The target is an antibiotic biosynthesis monooxygenase from Treponema sp.

Target sequence: MYVQVKYTLKSGCRDDFYQRFRDNNIREMSSTEPGNIEFEIYMPHDRGNEICIFEKWETLEDQEKHTQTLHYAILCELKAKYAKKVEEKKYWLTDFEDAETEDFSLR

Starting nanobody, numbered sequentially along the chain: QVQLVESGGGLVQAGGSLRLSCAASGISISRYFMAWYRQDPGKQRALVARILTGGNTFYDDSVKGRFTISRDNAKNTVHLQMNSLKPEDTAVYYCNALSPVTADEYWGQGTQVTVSS

The predicted pose of the binder on its target:
Amino acid sequence: MYVQVKYTLKSGCRDDFYQRFRDNNIREMSSTEPGNIEFEIYMPHDRGNEICIFEKWETLEDQEKHTQTLHYAILCELKAKYAKKVEEKKYWLTDFEDAETEDFSLR
Amino acid sequence: QVQLVESGGGLVQAGGSLRLSCAASGISISRYFMAWYRQDPGKQRALVARILTGGNTFYDDSVKGRFTISRDNAKNTVHLQMNSLKPEDTAVYYCNALSPVTADEYWGQGTQVTVSS
Repeated sequence: MYVQVKYTLKSGCRDDFYQRFRDNNIREMSSTEPGNIEFEIYMPHDRGNEICIFEKWETLEDQEKHTQTLHYAILCELKAKYAKKVEEKKYWLTDFEDAETEDFSLR
Repeated sequence: QVQLVESGGGLVQAGGSLRLSCAASGISISRYFMAWYRQDPGKQRALVARILTGGNTFYDDSVKGRFTISRDNAKNTVHLQMNSLKPEDTAVYYCNALSPVTADEYWGQGTQVTVSS
């Protein structure tokens, strides 16, 4: 199960949002939850008021349990304080079977 | 209009107990993360206890084993049972509601708790 969350923040707030996100160990605590495969935060370098969080979970139930954690509640507080808009999309994904990994370290 | 109204604060001797209550109107608390915060003079509000929509509870280390947060969704109320009170528990206590869906957040006006030696 894949979750994509896009935050559009109030002007000038992204660095403060990210500092609080880090200070509360939200990524570390989320990524160590049972059934978490990925929990990553991305900040577009050319859109200074945007943040994207990408999550991958083994099951829907694992993601639902994530919403009942303290670090999730803290993230909701950060949304309330800093965000103008939050857009969430959820997907069921299957790996593309013939996808390849290129390893440039052998060159 | 959403309102959170705290009650049950007051003056108590160290070692005593108080039960804070938060009555909500304009929302159903079953859909909200509910919390108690405290505020010391000149400081920002600090989390004391939180109860999530699924019933999980979290406490500041300084109050673990002494304070208990609970909710009654049918009565639309949240409580903080405060036992073994210490002078350092003296503060204004605020009820907080936070929607995990909308990020809407509401605060009460606060209730004073004073613990004397």

Every structure and binding effect described here is a computational prediction rather than a measurement.

The first variant makes two substitutions in the nanobody, Gly54→Leu in CDR2 and Glu105→Leu in CDR3, and is predicted to bind about as well as the starting design. Leu54 keeps the glycine's backbone hydrogen bond to the target's Gln68 and adds packing against that residue. Leu105 rests on the target's Ala80, which the glutamate only grazed. The extra contact brings no evident benefit, so the starting design remains the parent, the best design so far and the one each new variant is made from.

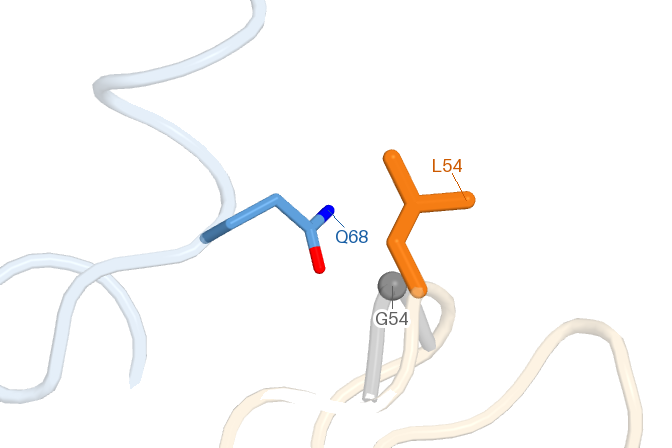
Gly54→Leu beside the target's Gln68, with the old side chain in gray, the new one in orange and target residues in blue. The close-ups each come from a single predicted structure, whose polar contacts are dashed; only those that persist from model to model count as bonds in the text.

Leu52→Gln, in CDR2, is predicted to bind far worse. In the parent, the leucine lies against the target's Gln68 and Thr69, where a helix gives way to a short loop. The variant cannot be placed reliably on the target, so its contacts are unknown, but a polar amide is plausibly a poor replacement for a branched hydrocarbon here.

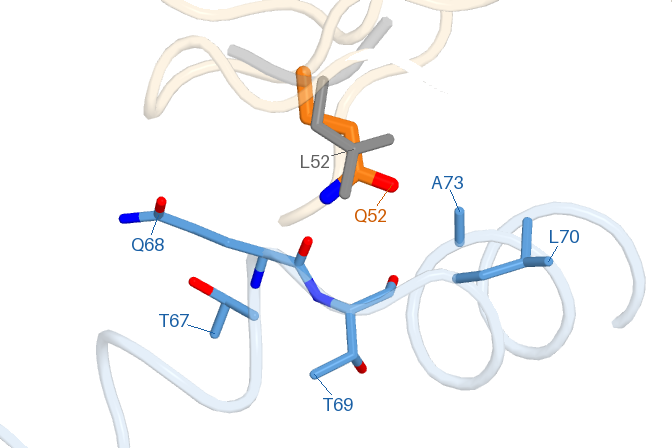
Leu52→Gln with the target's Thr67, Gln68, Thr69, Leu70 and Ala73.

Pairing Phe58→Tyr in CDR2 with Ala103→Asp in CDR3 gives a variant predicted to bind worse. Tyr58 still meets the target's Leu70 and hydrogen bonds to its backbone, but loses the phenylalanine's contact with Thr69. Asp103 forms a salt bridge with the target's Lys79 and gives up Ala80. The new polar bonds may not repay the lost packing and the cost of shedding water, though neither substitution can be blamed separately.

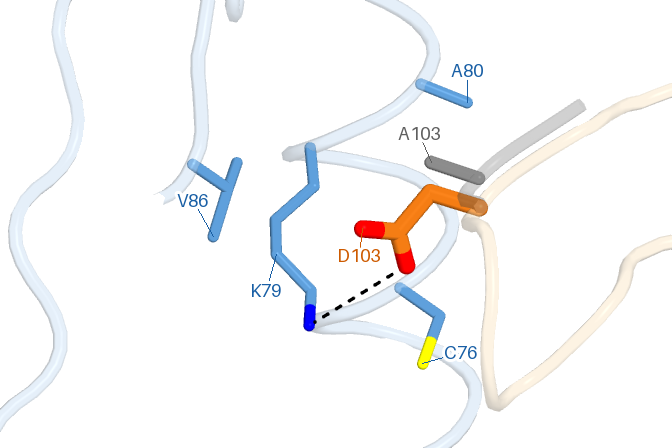
Ala103→Asp with the target's Cys76, Lys79, Ala80 and Val86.

With Thr53→Gly in CDR2, the nanobody is predicted to bind much worse. The threonine hydrogen bonds to the target's Gln68, and without it no dependable model of the complex emerges. Glycine removes the side chain and makes the backbone more flexible, and either change could unsettle this loop.

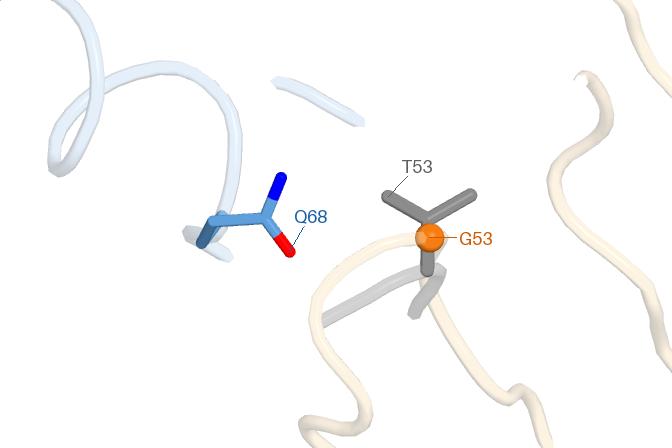
Thr53→Gly next to the target's Gln68.

Ala103→Ser, in CDR3, leaves predicted binding essentially unchanged. Serine sits against the target's Lys79 and Ala80 just as alanine does, which suggests that there is room for a small hydroxyl group but little for it to do. The parent keeps its alanine.

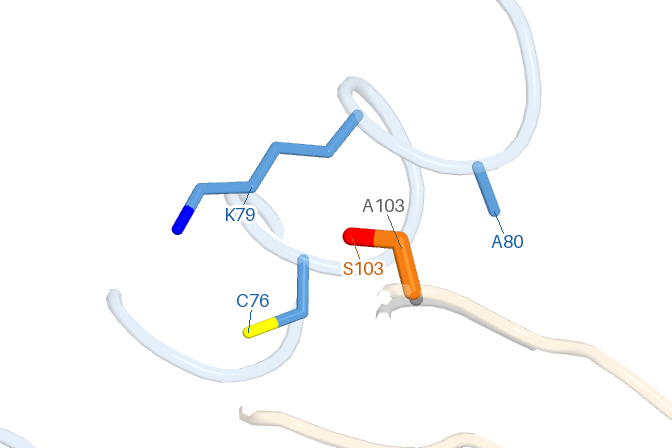
Ala103→Ser with the target's Cys76, Lys79 and Ala80.

A double substitution in CDR2, Gly54→Pro and Asn56→Tyr, is predicted to bind far worse. Both original residues hold the target's Gln68: Gly54 hydrogen bonds to it through its own backbone, while Asn56 bonds to the glutamine's backbone. The variant has no trustworthy bound structure. Proline restricts the loop's shape and tyrosine replaces a compact amide with a large ring, so either could be responsible.

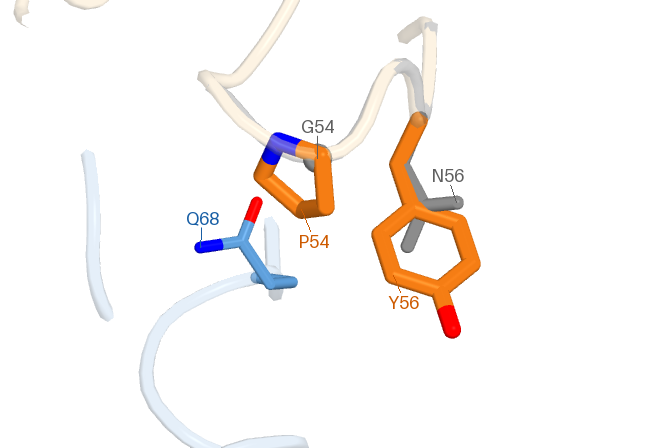
Gly54→Pro and Asn56→Tyr near the target's Gln68, with the variant overlaid on the parent's pose.

The variant carrying Ser28→Asp in CDR1 and Asn56→Thr in CDR2 is predicted to bind worse. Position 28 has no consistent contact with the target before or after. At position 56, the hydrogen bond to the backbone of the target's Gln68 dwindles to a glancing touch, perhaps because threonine's hydroxyl has a shorter reach. That is the visible loss, although an indirect effect of Asp28 cannot be excluded.

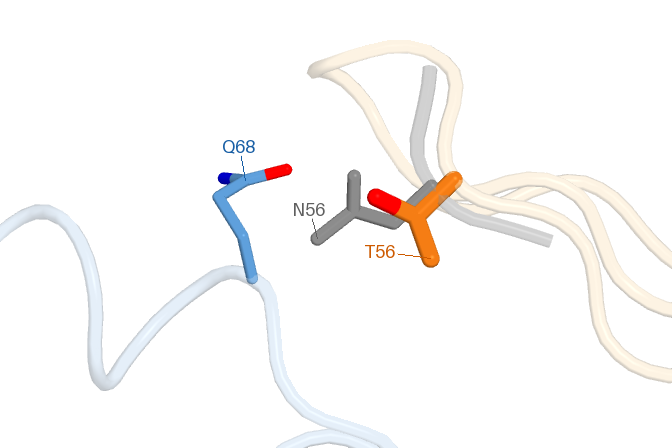
Asn56→Thr beside the target's Gln68.

When Asn56→Tyr is combined with Phe58→Glu, both in CDR2, the design is predicted to bind much worse. The parent uses these side chains to bond to the backbone of the target's Gln68 and to cover Thr69 and Leu70. The variant's placement is uncertain. A carboxylate would seem an awkward neighbor for Leu70, but its effect cannot be separated from the tyrosine's.

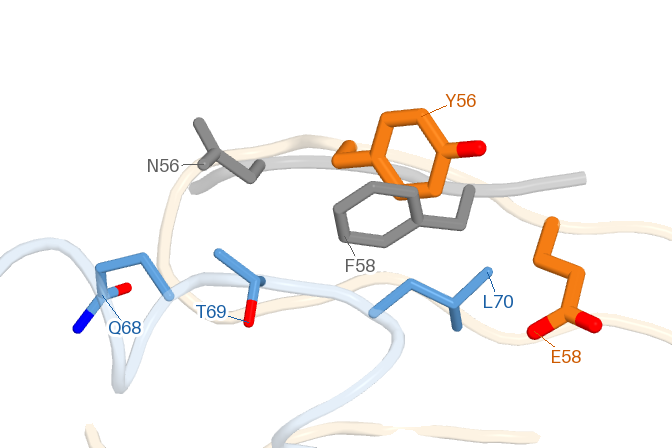
Phe58→Glu and Asn56→Tyr with the target's Gln68, Thr69 and Leu70.

Leu52→His, in CDR2, is predicted to bind far worse than the parent. The leucine's fit against the target's Gln68 and Thr69 gives way to a complex with no well-defined arrangement. Histidine and glutamine differ in shape but are both more polar than leucine, which points to a preference for an aliphatic side chain here.

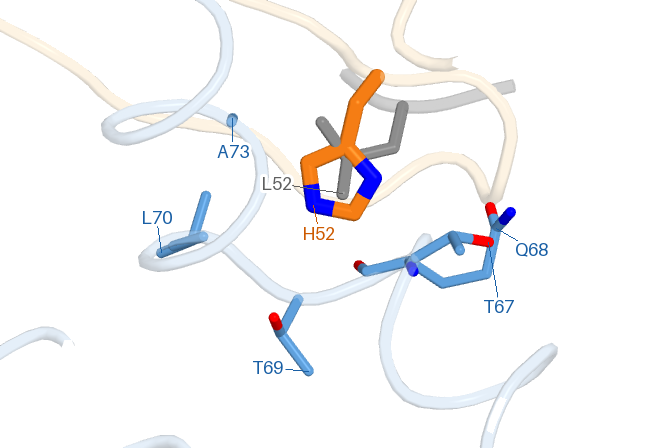
Leu52→His among the target's Thr67, Gln68, Thr69, Leu70 and Ala73.

Together, Asn56→Gly in CDR2 and Val101→Ser in CDR3 yield a nanobody predicted to bind much worse. Val101 has no lasting contact with the target in the parent, whereas Asn56 bonds to the backbone of the target's Gln68. Losing that amide is a natural explanation, but the variant cannot be docked with confidence, and the valine might matter for the shape of CDR3.

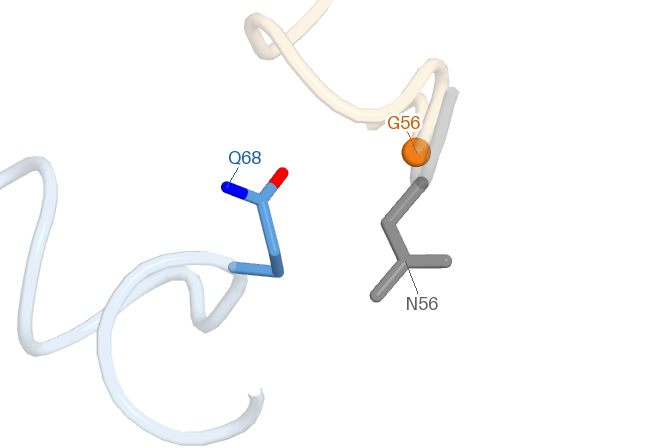
Asn56→Gly next to the target's Gln68.

With Ser99→Asn in CDR3, the nanobody is predicted to bind better. Neither residue makes a steady contact with the target, but the neighboring Pro100 gains a backbone hydrogen bond to the target's Lys79. The asparagine may act indirectly, favoring a loop shape that turns the proline's carbonyl toward the lysine. This variant becomes the parent.

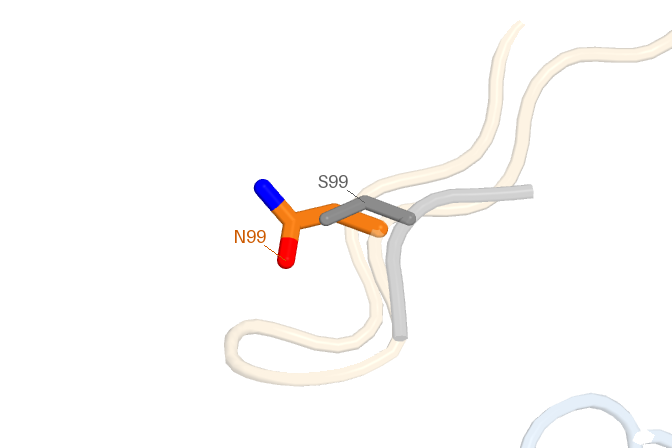
Ser99→Asn, with no target residue near enough to be drawn.

Arg50→Lys, at the start of CDR2, is predicted to bind better than this new parent. Both side chains lie against the target's Ala73 and form a salt bridge with its Glu77, so the contacts do not explain the gain. Possibly the slimmer lysine is easier to accommodate than arginine's broad guanidinium group. Lys50 is carried forward along with Asn99.

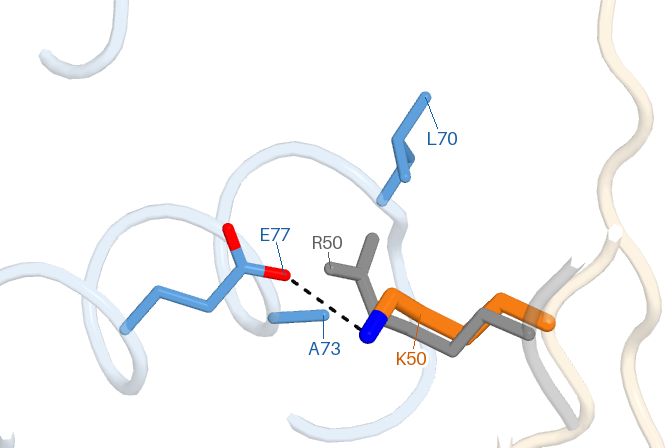
Arg50→Lys with the target's Leu70, Ala73 and Glu77.

On its own, Asn56→Tyr in CDR2 is predicted to bind far worse. It removes the amide that bonds to the backbone of the target's Gln68, and no reliable complex results. The tyrosine is therefore damaging without help from a second substitution. Together with the threonine and glycine variants, this suggests that the site depends on asparagine's particular length and hydrogen bonding.

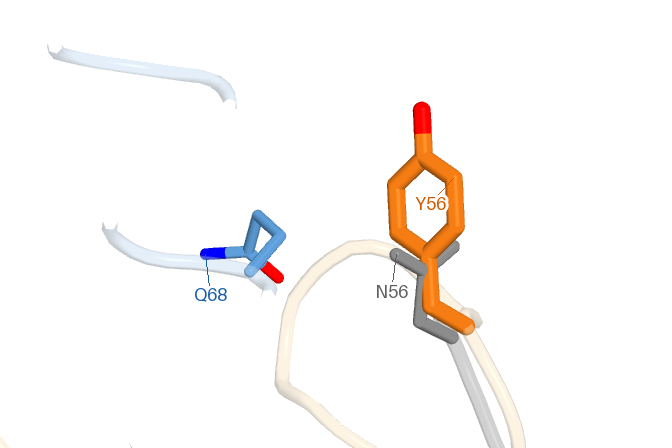
Asn56→Tyr beside the target's Gln68.

Glu105→Ile, in CDR3, makes no appreciable difference to predicted binding. Isoleucine only brushes the target's Ala80, as glutamate does. Exchanging a charge for a hydrocarbon to so little effect fits a position at the rim of the interface, and the parent retains Glu105.

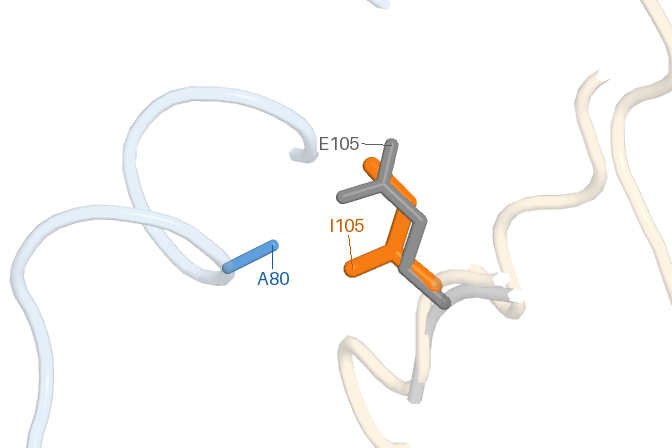
Glu105→Ile near the target's Ala80.

A variant with Leu52→Thr in CDR2 and Ala103→Trp in CDR3 is predicted to bind much worse. Its position on the target is unresolved, leaving only the old contacts as a guide. Threonine may be too short and polar to replace leucine against the target's Gln68 and Thr69, and tryptophan may be too large for alanine's place beside Lys79 and Ala80. Either or both could account for the result.

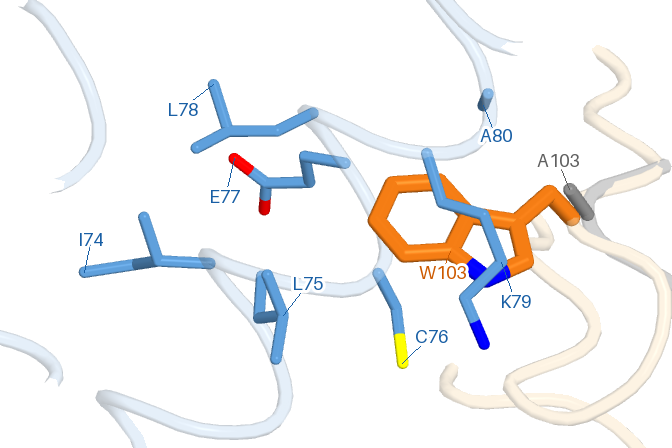
Ala103→Trp against the target's Ile74 through Ala80, with the variant overlaid on the parent's pose.

Combining Lys50→Ile in CDR2 with Ala103→Ser in CDR3 produces a design predicted to bind better. The contacts offer little explanation. The salt bridge to the target's Glu77 disappears, and Ile50 only skims Leu70 and Ala73. Ser103 keeps the target's Ala80 but not Lys79, and the binder's Glu105 now sits close to the like-charged Glu77.

Ala103→Ser was neutral earlier, which hints that position 50 matters more, although that comparison used a different parent. A preference for a more compact side chain would fit the progression from arginine to lysine to isoleucine. Both substitutions pass into the new parent.

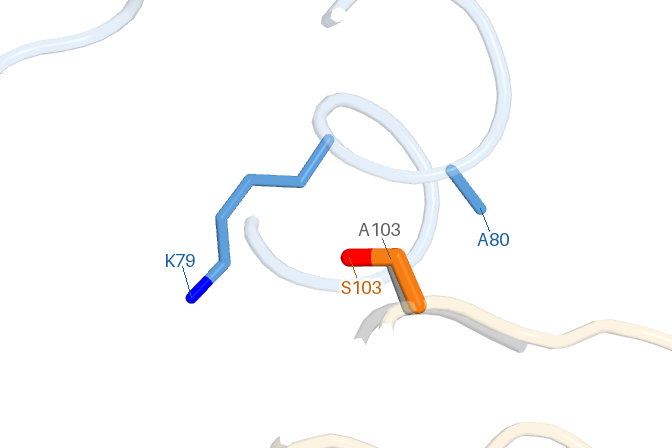
Ala103→Ser with the target's Lys79 and Ala80.

Leu98→Ser, in CDR3, is predicted to bind far worse. Leucine presses against Cys76 and Glu77 on the target's helix, while serine makes no consistent contact at all. The binder's Ser103 also loses its hold on the target's Ala80, so the leucine probably both supplies hydrophobic packing and helps seat the rest of the loop.

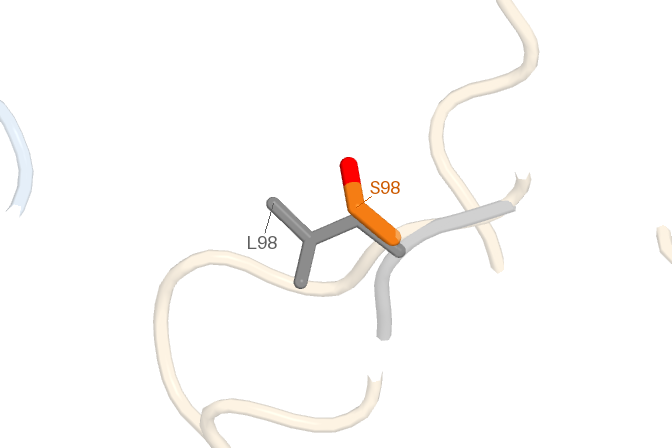
Leu98→Ser, with the parent overlaid on the variant's pose and no target residue near enough to be drawn.

With Gly54→His and Phe58→Ile, both in CDR2, the nanobody is predicted to bind much worse. His54 preserves the backbone hydrogen bond to the target's Gln68 and adds packing there, and the binder's Thr53 gains a backbone bond to the same residue. Ile58 reaches the target's Leu70 but no longer Thr69. Losing the broad aromatic ring may outweigh the added contacts, though the histidine could carry a cost of its own.

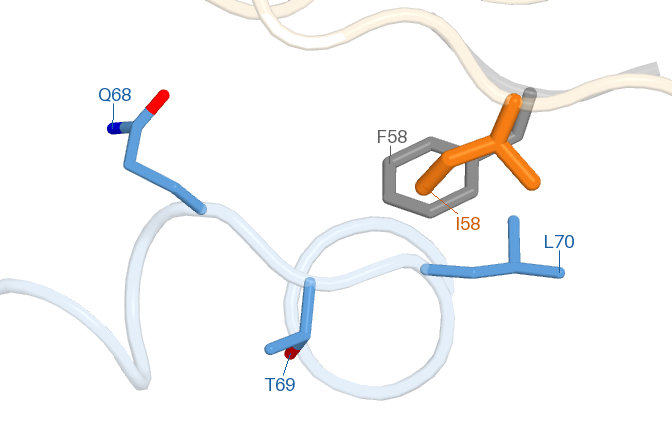
Phe58→Ile with the target's Gln68, Thr69 and Leu70.

Phe33→Gln, in CDR1, gives a variant predicted to bind far worse. The phenylalanine spans Tyr72, Ala73 and Cys76 on the target's helix, and glutamine retains only Ala73. The hydrogen bond from the nanobody's framework residue Tyr37 to the target's Glu77 is lost as well. The ring seems to cover a largely nonpolar patch while keeping nearby contacts aligned.

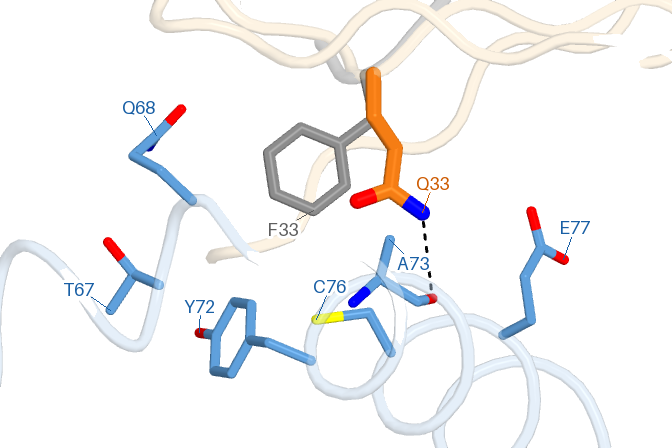
Phe33→Gln with target residues including Tyr72, Ala73, Cys76 and Glu77.

The best design overall carries Arg50→Ile, Ser99→Asn and Ala103→Ser. It is predicted to bind far better than the starting nanobody, and its interface is modelled with confidence.

Final sequence: QVQLVESGGGLVQAGGSLRLSCAASGISISRYFMAWYRQDPGKQRALVAIILTGGNTFYDDSVKGRFTISRDNAKNTVHLQMNSLKPEDTAVYYCNALNPVTSDEYWGQGTQVTVSS

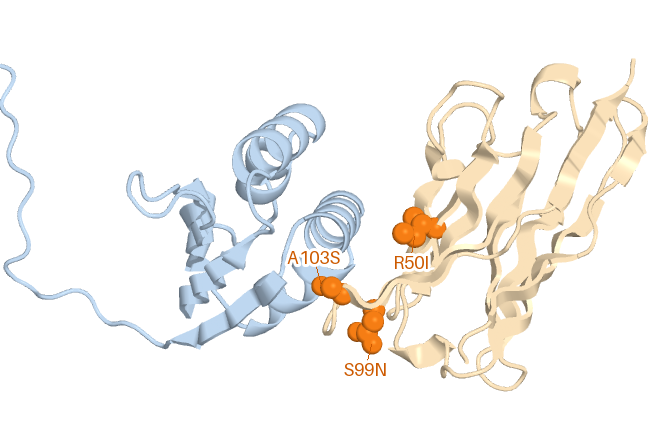
The whole final complex, with the target in pale blue, the binder in pale orange and the side chains that differ from the start as orange spheres.

The predictions favor a binder that lays hydrophobic side chains along the target's mostly helical stretch from Gln68 to Ala80. In this nanobody, that means aromatic Phe33 over the target's Tyr72, Ala73 and Cys76, aliphatic Leu52 against Gln68 and Thr69, and Leu98 against Cys76 and Glu77. A single polar replacement at any of these binder positions sharply weakens predicted binding. The binder's Phe58, covering the target's Thr69 and Leu70, also looks worth keeping, although it was only ever changed alongside another residue.

The favored polar contacts center on the target's Gln68, which is held by the binder's Thr53, Asn56 and the backbone of Gly54. Positions 53 and 56 appear to need their short hydrogen-bonding side chains. Farther along, the binder's Tyr37 bonds to the target's Glu77, but a salt bridge to that glutamate is dispensable: the best design has a compact, uncharged isoleucine at position 50. In CDR3, the predictions favor asparagine at 99, seemingly for its effect on the loop, and a small alanine or serine at 103, while 105 accepts either glutamate or an aliphatic residue.

They argue against making the hydrophobic anchors polar, removing the side chain at 53 or putting a bulky ring at 56. With less certainty, since the evidence comes from paired substitutions, they also discourage proline or histidine at 54 and charge or bulk at 103. Above all, they favor preserving the existing packing over trading it for an extra hydrogen bond or salt bridge.